# Reading an antibody interface on a cysteine-rich CPCC domain

The starting design is an antibody Fv that straddles a helix and neighbouring loops of a cysteine-rich CPCC domain-containing protein from Sphingomonadales.

Target: MSHDAPFKRCCPCCDNRTLDEHADYEICPVCFWEDDGQDDESANEIWGGANGDISLTAARQNYIRIGAADPKNLRHVRAPTEAEAAR

Starting Fv: VH: QVQLKESGPGLVAPSQSLSITCTVSGFSLTRAAFNWVRQPPEKGLEWLGMIWFDGNTNYNSALKSRLSITKDNSKSQVFLKMNSLQTDDTARYYCAMFYNGRGLDYWGQGTLVTVSA VL: NIMMTQSPSSLAVSAGEKVTMSCKSSQSLLDEDVELIALAWYQQKPGQSPKLLIYWASRRYSGVPDRFTGSGSGTDFTLTINSVQTEDLAVYYCHQSYSGNTFGGGTKLEIK

Structure prediction before any mutation:
């Protein structure tokens, strides 16, 4: 946990501040990506689990197009709050 | 924090080419799609085209032969080039960002381009 | 190519009145694969850039007052302002992004 101040960490898919921990299999409430620890170096790989056959790269592209990491989860996503979207 | 700013030539002679730059701050070009929209004085909005995060482009079919949209991710710049300008291409040219499947969330202030002999 | 037709082209109302304006597309804007309607509304106040009001036909963008309501499906869409305020003086544009991108011609709202 960061020593500076309590704040959410960025989701690697949608870049909103929605996660408490890094790579702790937390599901982002905005885009519904499971943070399995994929990062820019591994983004093209498929790591499975709750993300199925979607790589982080594909999830990022889906978020831009439709607001969700995976079209199958569109009914679960929501808009970020102002605090979550703050840059 | 996210800001888009268009920079263009102001005045262009007919038959010449237009080049406009959209400088983006506070957001990565690899996480969004960027659109060009123009508005002639006292008229409506006209979509010109867009460039996706991966460099793929789409254009207004009526203008496609005269348009080219490119970008430089490392400089955070999106470029519009339009050839063979005529006086009815006089307009305010906007860049706008699409990044979350919803709509054009962020717009620049636009830059006025006047095409006059 | 999807044509977008807005009506009326202009209207004037008194503050506090209800305003309804229409946007019609030449084709359905429903993306059946994801069940989203690729229709947005933008507000452009004099001298300003457009601002997103409504996305997916009926969802209010962040910070948009609840007096603004988007509705409709298929090809027929409506923007309603329940109790018009003086700051609502603007041109309103609908926009489709289902196939290509097309703005409507705009509806100019004036306050008497």
């Amino acid at each position: 946990m960061s020593h500076d101040a309590p704040f959410k960490r960025c989701c690697p898919c949608c870049d909103n501040r929605t996660l408490d921990e890094h790579a702790d299999y937390e599901i982002c409430p905005v885009c519904f990506w499971e943070d399995d620890g994929q990062d820019d170096e591994s983004a093209n790989e498929i790591w499975g689990g709750a993300n199925g056959d979607i790589s982080l790269t594909a999830a990022r592209q889906n978020y831009i197009r439709i607001g969700a990491a995976d079209p199958k989860n569109l009914r679960h996503v929501r808009a970020p709050t102002e605090a979550e979207a703050a840059r | 924090q996210v800001q888009l700013k268009e920079s263009g030539p102001g005045l262009v002679a007919p038959s010449q080419s237009l080049s406009i730059t959209c400088t983006v701050s506070g957001f990565s070009l690899t996480r969004a799609a960027f659109n060009w929209v123009r508005q002639p004085p006292e008229k409506g909005l006209e979509w010109l085209g867009m460039i996706w995060f991966d460099g793929n482009t789409n254009y207004n079919s009526a203008l496609k032969s005269r348009l080219s949209i490119t970008k430089d991710n490392s400089k955070s710049q999106v470029f519009l080039k339009m050839n063979s300008l005529q006086t009815d291409d006089t307009a305010r040219y906007y860049c706008a960002m699409f990044y979350n499947g919803r709509g054009l969330d962020y717009w620049g202030q636009g830059t006025l381009v006047t095409v006059s002999a | 190519n999807i044509m977008m037709t807005q009506s009326p082209s202009s209207l004037a109302v008194s503050a506090g009145e209800k305003v309804t304006m229409s946007c019609k597309s030449s084709q359905s804007l429903l993306d059946e694969d994801v069940e989203l309607i690729a229709l947005a509304w933008y507000q452009q106040k004099p001298g300003q850039s457009p601002k997103l009001l409504i996305y997916w036909a009926s969802r209010r963008y962040s910070g948009v007052p609840d007096r603004f309501t988007g509705s409709g499906s298929g090809t027929d869409f409506t923007l309603t302002i329940n109790s018009v305020q003086t700051e609502d003086l603007a041109v309103y544009y609908c926009h489709q992004s289902y196939s290509g991108n097309t703005f409507g011609g705009g509806t100019k709202l004036e306050i008497k």

Heavy-chain Trp52, Phe53, Asn100 and Gly101 line the target helix from Gln61 to Arg65. Heavy-chain Arg31 reaches the target's cysteine loop, while light-chain Val34 and Leu36 rest against target Leu74. Numbering runs sequentially along each chain, without an antibody numbering scheme.

All structures and outcomes here are computed predictions, unconfirmed by experiment. Each mutant is compared with the parent sequence, the best design so far, and its substitutions are kept only if it comes out ahead.

## The heavy chain at the cysteine loop

What happens with heavy-chain Arg31 to Tyr and Phe98 to Asp? Arg31 hydrogen-bonds to the target's Cys13 backbone but lies against the like-charged Arg60, while Phe98 grazes target Ile64 and Arg65. The result is a large predicted loss. No reliable pose emerges, though a charge beside the oily Ile64 is a plausible cost.

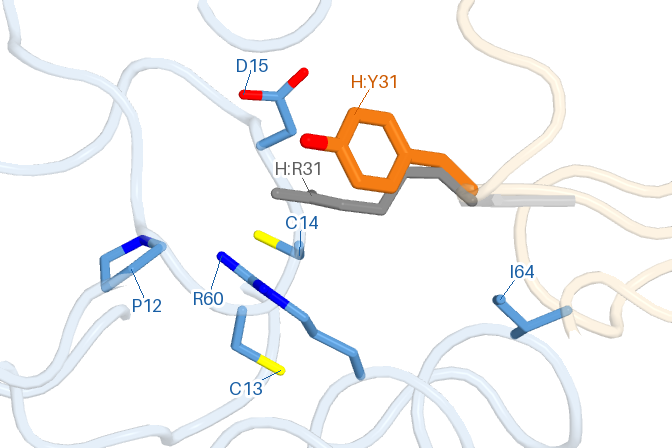
Heavy-chain Arg31 (gray) to Tyr (orange), laid onto the parent's pose, near target Cys13, Asp15 and Arg60 (blue). Here and below, any dashes link polar atoms that lie close in one sampled model; only those that persist from model to model count as bonds in the text.

What if those residues change differently, heavy-chain Arg31 to Phe and Phe98 to Thr? This mutant ranks higher and becomes the parent sequence. Phe31 lies across target Cys13, Asp15 and Arg60, and Thr98 brushes Ile64. Light-chain Asp31 gains a salt bridge to target Arg65, which heavy-chain Trp52 and Phe53 release. Trading charge repulsion for a broad ring probably helps, although the substitutions share the credit.

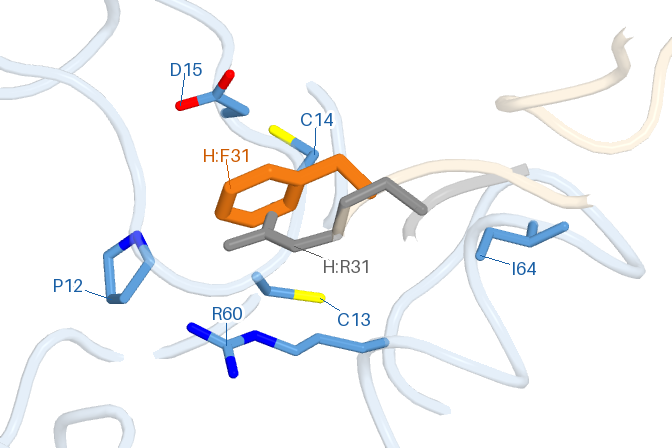
Heavy-chain Arg31 to Phe, with target Cys13, Asp15 and Arg60.

How about heavy-chain Phe27 to Met and Phe31 to Asn? The first ring leans on target Arg87, and the second covers Cys13, Asp15 and Arg60. The mutant scores far below the parent, with no dependable pose. Aromatic faces sit well against arginine, so removing both may leave too little support.

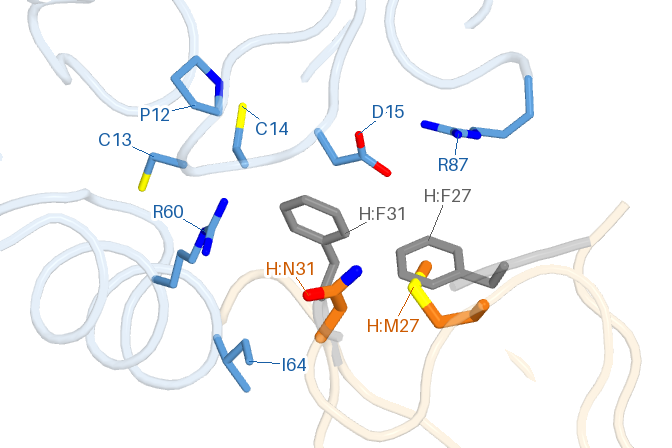
Heavy-chain Phe27 to Met and Phe31 to Asn, with target Cys13, Arg60 and Arg87.

## Along the target helix

What do heavy-chain Phe53 to Pro and Leu104 to Met do? Phe53 spans target Thr57, Arg60, Gln61 and Ile64, while Leu104 has no lasting contact. They bring a predicted gain, and both are carried forward. Pro53 touches only Gln61 and Ile64, but heavy-chain Asp54 now lies against Gln61 and adds a hydrogen bond involving the backbone. Heavy-chain Thr98 also settles onto Ile64. Compact, rigid proline may let the loop sit closer; Met104 stays clear of the target.

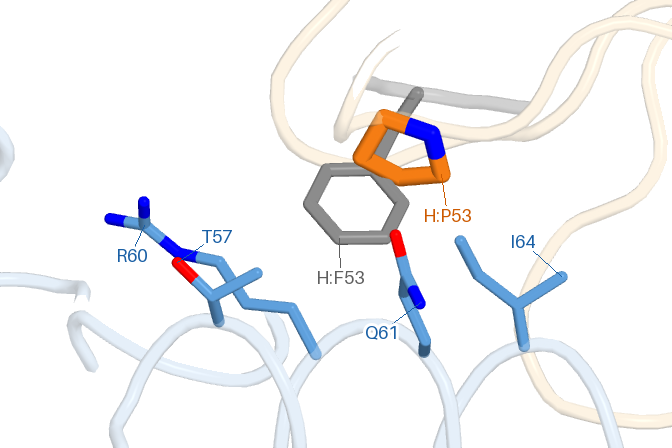
Heavy-chain Phe53 to Pro, with target Thr57, Arg60, Gln61 and Ile64.

How do heavy-chain Asp54 to Glu and light-chain Leu36 to Tyr fare? Asp54 hydrogen-bonds to target Gln61, and Leu36 touches target Ile66. The mutant ranks far lower. Glu54 leaves Gln61 for Thr57. Tyr36 reaches target Arg65, Ile66 and Leu74, but light-chain Asp31 loses its salt bridge. The larger side chains seem to disrupt existing pairings.

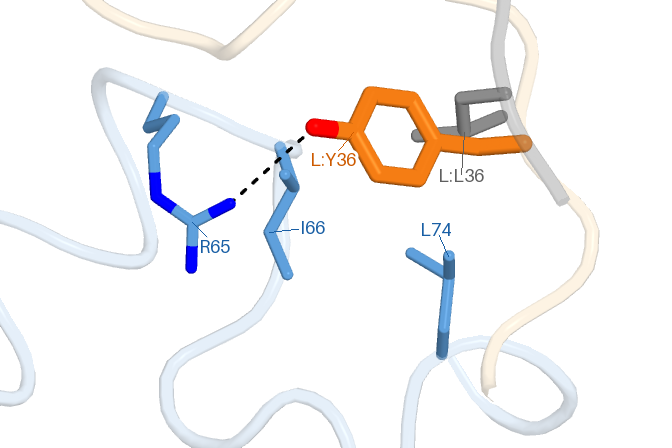
Light-chain Leu36 to Tyr, with target Arg65, Ile66 and Leu74.

What about heavy-chain Ala33 to Thr, Thr98 to Ser, Asn100 to Asp and Gly101 to Asn? Ala33 skims target Ile64, Thr98 presses against it, Asn100 meets Tyr63, and Gly101 bonds backbone to backbone with Tyr63 and Ile64. The mutant comes out far behind in the prediction, without a trustworthy pose. A side chain at 101 could crowd those bonds, but any of the four may contribute.

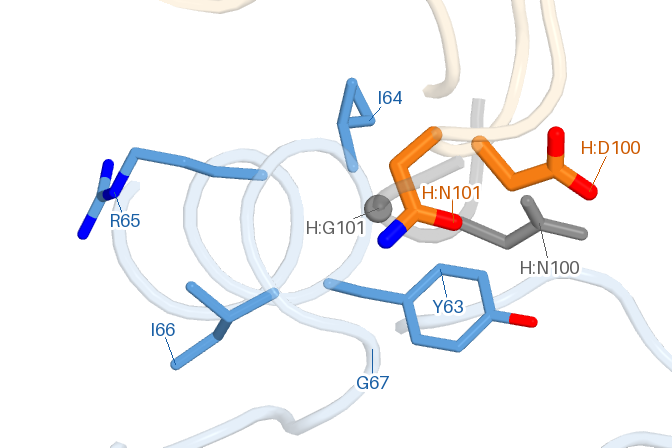
Heavy-chain Asn100 to Asp and Gly101 to Asn, with target Tyr63 and Ile64.

## The CDR3 loops and the light-chain edge

What follows from heavy-chain Arg102 to Ser and Asp105 to Ser, plus light-chain Tyr98 to Leu and Asn101 to His? Only Arg102 reaches the target, grazing Ala79 and Pro80. The mutant scores above the parent, so all four are kept. None of the new residues makes a persistent contact, leaving the gain unexplained, though loop shape could be involved.

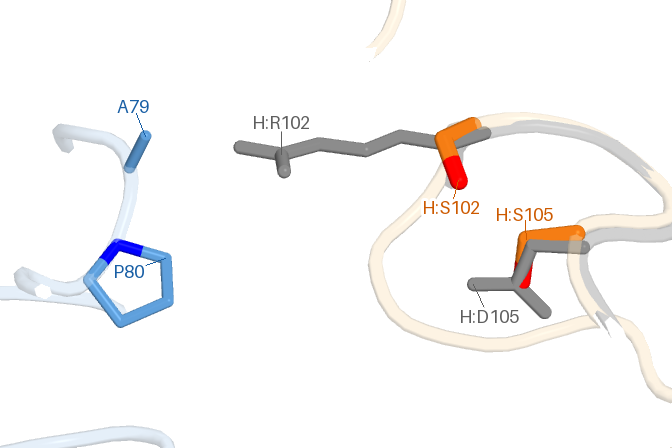
Heavy-chain Arg102 to Ser and Asp105 to Ser, with target Ala79 and Pro80.

How does the interface take light-chain Val34 to Trp and Leu36 to Met? Together the old residues cover a hydrophobic target patch of Ile66, Pro71 and Leu74. The mutant ranks lower. Neither replacement reaches Leu74, and the salt bridge from light-chain Asp31 to target Arg65 disappears. The bulky tryptophan may hold this loop away from the patch.

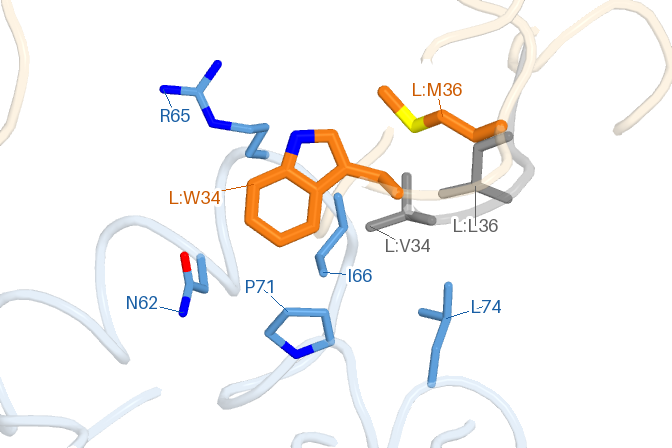
Light-chain Val34 to Trp and Leu36 to Met, with target Ile66, Pro71 and Leu74.

What if heavy-chain Pro53 returns to Phe, alongside heavy-chain Tyr99 to Arg? Pro53 touches target Gln61 and Ile64. Tyr99 rests on target Tyr63 and hydrogen-bonds to Asn16, Arg87 and the Cys14 backbone. The pair gives a predicted loss. Arg99 keeps the Cys14 and Asn16 bonds but gives up Tyr63 and faces the positive Arg87. Phe53 regains its wider reach, yet heavy-chain Asp54 lets go of Gln61, supporting the idea that the ring obstructs its neighbour.

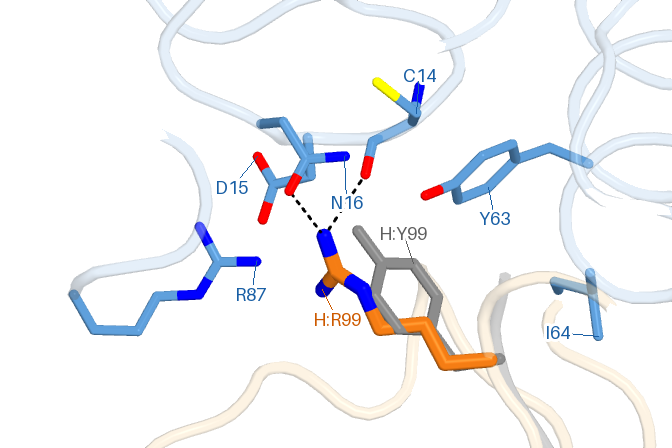
Heavy-chain Tyr99 to Arg, with target Cys14, Asn16, Tyr63 and Arg87.

## Across the heavy- and light-chain footprint

What comes of heavy-chain Phe27 to Ile, Phe31 to Leu, Pro53 to Ser and Asn100 to Val? The old residues touch, respectively, the target's Arg87, its cysteine loop and Arg60, Gln61 and Ile64, and Tyr63. The mutant scores far below the parent. Ile27 loses Arg87 and Leu31 loses Cys13. Ser53 bonds to Gln61 but leaves Ile64. Val100 keeps Tyr63, though heavy-chain Gly101 no longer bonds to it. These scattered losses probably outweigh the new contacts.

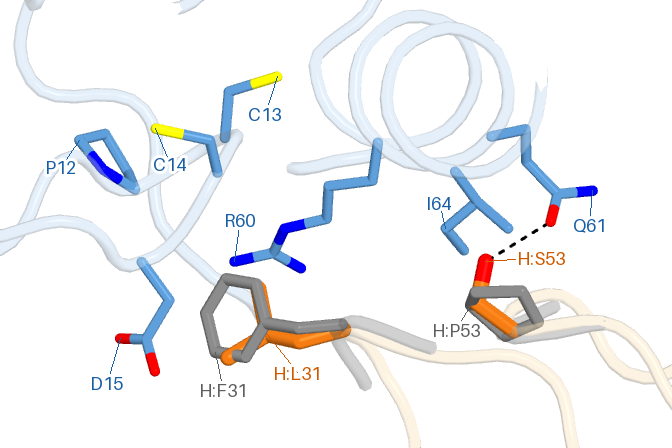
Heavy-chain Phe31 to Leu and Pro53 to Ser, with target Cys13, Arg60, Gln61 and Ile64.

Where do heavy-chain Asp54 to Tyr and light-chain Asp31 to Gly lead? These aspartates hold target Gln61 and Arg65, respectively. The mutant comes out behind in the prediction. Tyr54 moves to Thr57 and hydrogen-bonds to Arg60. Gly31 makes no lasting contact, but light-chain Asp33 takes over the salt bridge, so losing Gln61 looks the likelier cost.

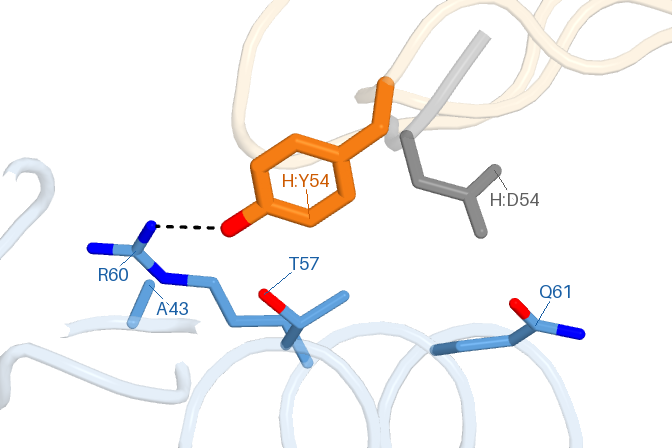
Heavy-chain Asp54 to Tyr, with target Thr57, Arg60 and Gln61.

What is the effect of heavy-chain Gly101 to Ser with light-chain Val34 to Arg? Gly101 pairs with the target backbone at Tyr63 and Ile64, while Val34 covers Ile66, Pro71 and Leu74. The predicted loss is large. Ser101 touches Ile66 but drops the Tyr63 bond, and light-chain Trp56 loses Ile66. Arg34 abandons Pro71 and Leu74 and sits near target Arg65. Crowding and charge repulsion may both contribute.

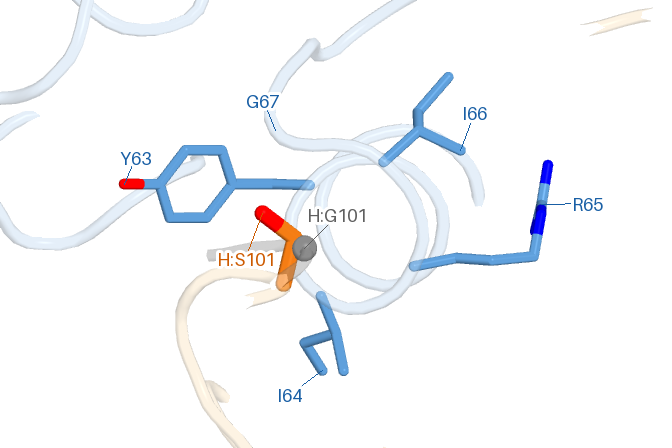
Heavy-chain Gly101 to Ser, with target Tyr63, Ile64 and Ile66.

How about heavy-chain Pro53 to Tyr and Tyr99 to Trp, with light-chain Val34 to Asp and Trp56 to Asp? The heavy-chain pair meets the target helix, with Tyr99 also bonding to Cys14, Asn16 and Arg87; both light-chain residues touch target Ile66. The mutant ranks far lower and yields no credible pose. Acids against a hydrophobic patch are likely costly, as is losing the tyrosine hydroxyl, though no single cause is isolated.

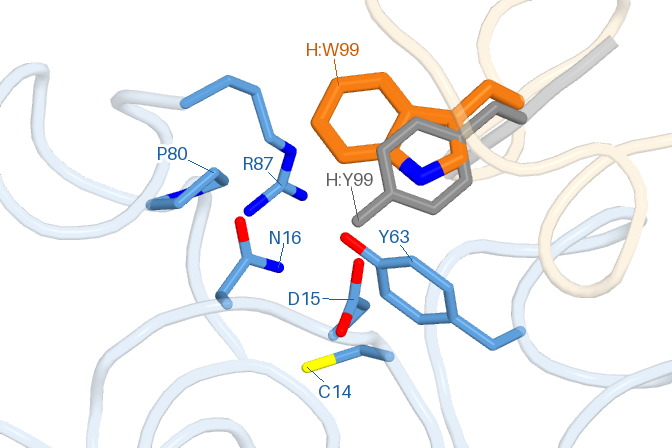
Heavy-chain Tyr99 to Trp, with target Cys14, Asn16, Tyr63 and Arg87.

## Around target Arg60 and Gln61

What happens with heavy-chain Phe31 to Leu and light-chain Asp31 to Asn? The ring covers target Cys13, Asp15 and Arg60, and the acid pairs with target Arg65. The mutant scores below the parent. Leu31 again misses Cys13, while neutral Asn31 only brushes Arg65. Reduced coverage and the missing salt bridge are both plausible causes.

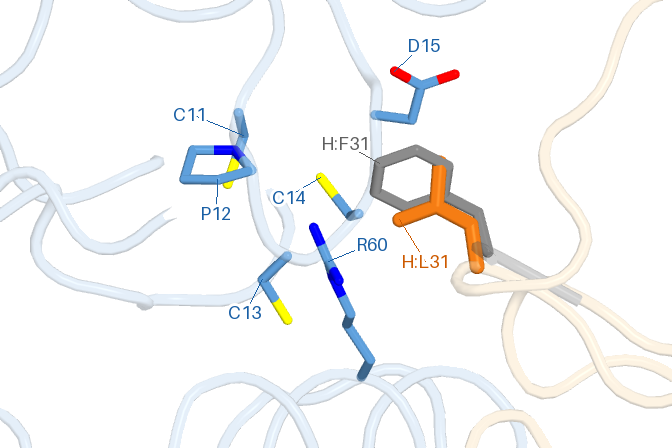
Heavy-chain Phe31 to Leu, with target Cys13, Asp15 and Arg60.

How do heavy-chain Phe31 to Glu and Pro53 to Ser compare? Phe31 lies between the target's cysteine loop and Arg60, and Pro53 sits against Gln61 and Ile64. The mutant falls far behind in the prediction. Glu31 forms a salt bridge with Arg60 but also approaches the negative Asp15 and loses Cys13. Ser53 hardly reaches the helix, and heavy-chain Asp54 loses its backbone bond with Gln61. With opposite target charges flanking position 31, either sign probably meets some repulsion.

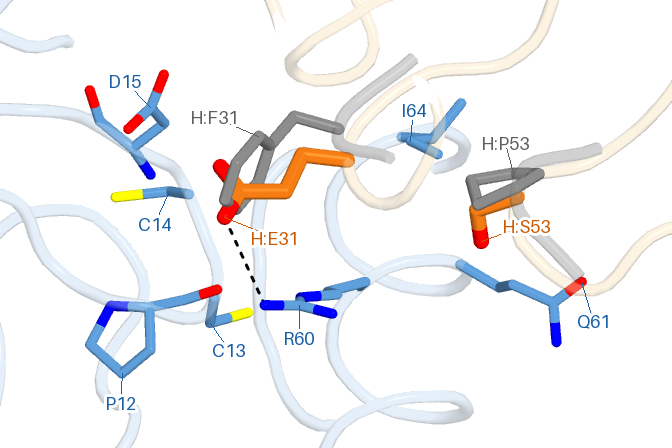
Heavy-chain Phe31 to Glu and Pro53 to Ser, with target Asp15, Arg60 and Gln61.

What about heavy-chain Phe31 to Tyr with light-chain Leu36 to Met? Phe31 touches target Cys13, Asp15 and Arg60, and Leu36 touches Ile66 and Leu74. The mutant ranks about level, so the parent stays. Both replacements preserve those contacts. That suggests their earlier partners, heavy-chain Asp98 and light-chain Trp34, drove the losses in which they first appeared.

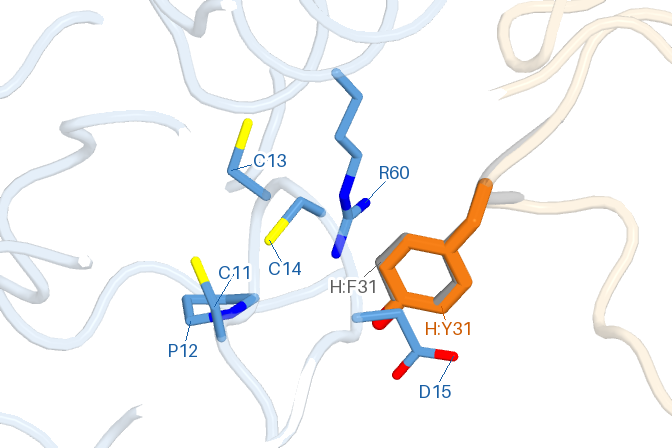
Heavy-chain Phe31 to Tyr, with target Cys13, Asp15 and Arg60.

What do heavy-chain Asp54 to Lys and Asn100 to Leu bring? Asp54 grips target Gln61, and Asn100 lies against target Tyr63. They bring a large predicted loss. Lys54 keeps the backbone bond with Gln61 but loses the other bond and shifts toward Thr57. Leu100 still touches Tyr63, yet heavy-chain Gly101 loses its bond there, as it does with Val100. Both sites may need short polar side chains to seat their loops.

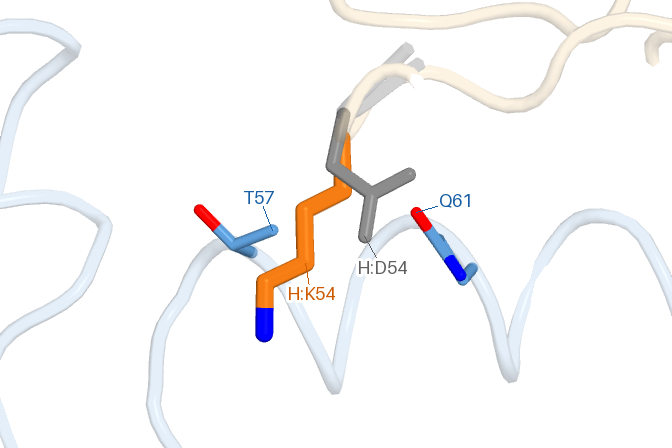
Heavy-chain Asp54 to Lys, with target Thr57 and Gln61.

## What the target wants

The best design ranks far higher than the start and has a confident predicted interface. It carries heavy-chain Phe31, Pro53, Thr98, Ser102, Met104 and Ser105, with light-chain Leu98 and His101.

Final Fv: VH: QVQLKESGPGLVAPSQSLSITCTVSGFSLTFAAFNWVRQPPEKGLEWLGMIWPDGNTNYNSALKSRLSITKDNSKSQVFLKMNSLQTDDTARYYCAMTYNGSGMSYWGQGTLVTVSA VL: NIMMTQSPSSLAVSAGEKVTMSCKSSQSLLDEDVELIALAWYQQKPGQSPKLLIYWASRRYSGVPDRFTGSGSGTDFTLTINSVQTEDLAVYYCHQSLSGHTFGGGTKLEIK

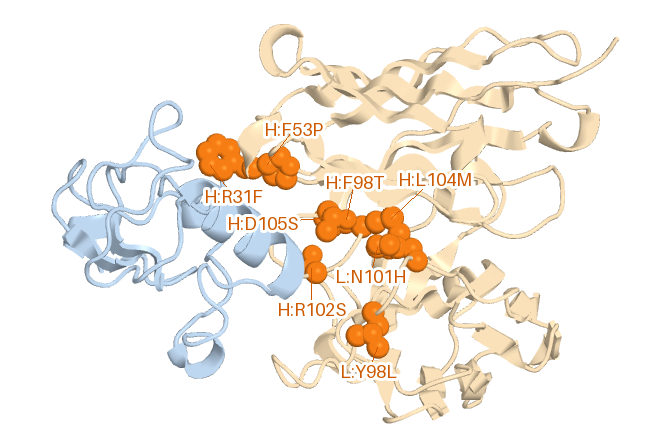
The final complex, with the target pale blue, the binder pale orange and side chains that differ from the start as orange spheres.

On the heavy chain, the predictions favor a neutral aromatic at 31, Phe or Tyr, across target Cys13, Asp15 and Arg60, with Phe27 against Arg87. Trp52, compact Pro53 and short Asp54 meet the target helix around Gln61 and Ile64. Thr98 supports Ile64, Tyr99 links the target's cysteine loop to Tyr63 and Arg87, and Asn100 and Gly101 fit closely enough for backbone pairing.

On the light chain, they favor an acid at 31 facing target Arg65, and hydrophobic cover for the Ile66, Pro71 and Leu74 patch: small Val34, Leu or Met at 36, and Trp56.

Because substitutions come in groups, these preferences remain inferences. The predictions argue against charge at heavy-chain 31 or light-chain 34, longer side chains at heavy-chain 54, any side chain at heavy-chain 101, and added bulk that displaces a neighbour's hydrogen bond or salt bridge.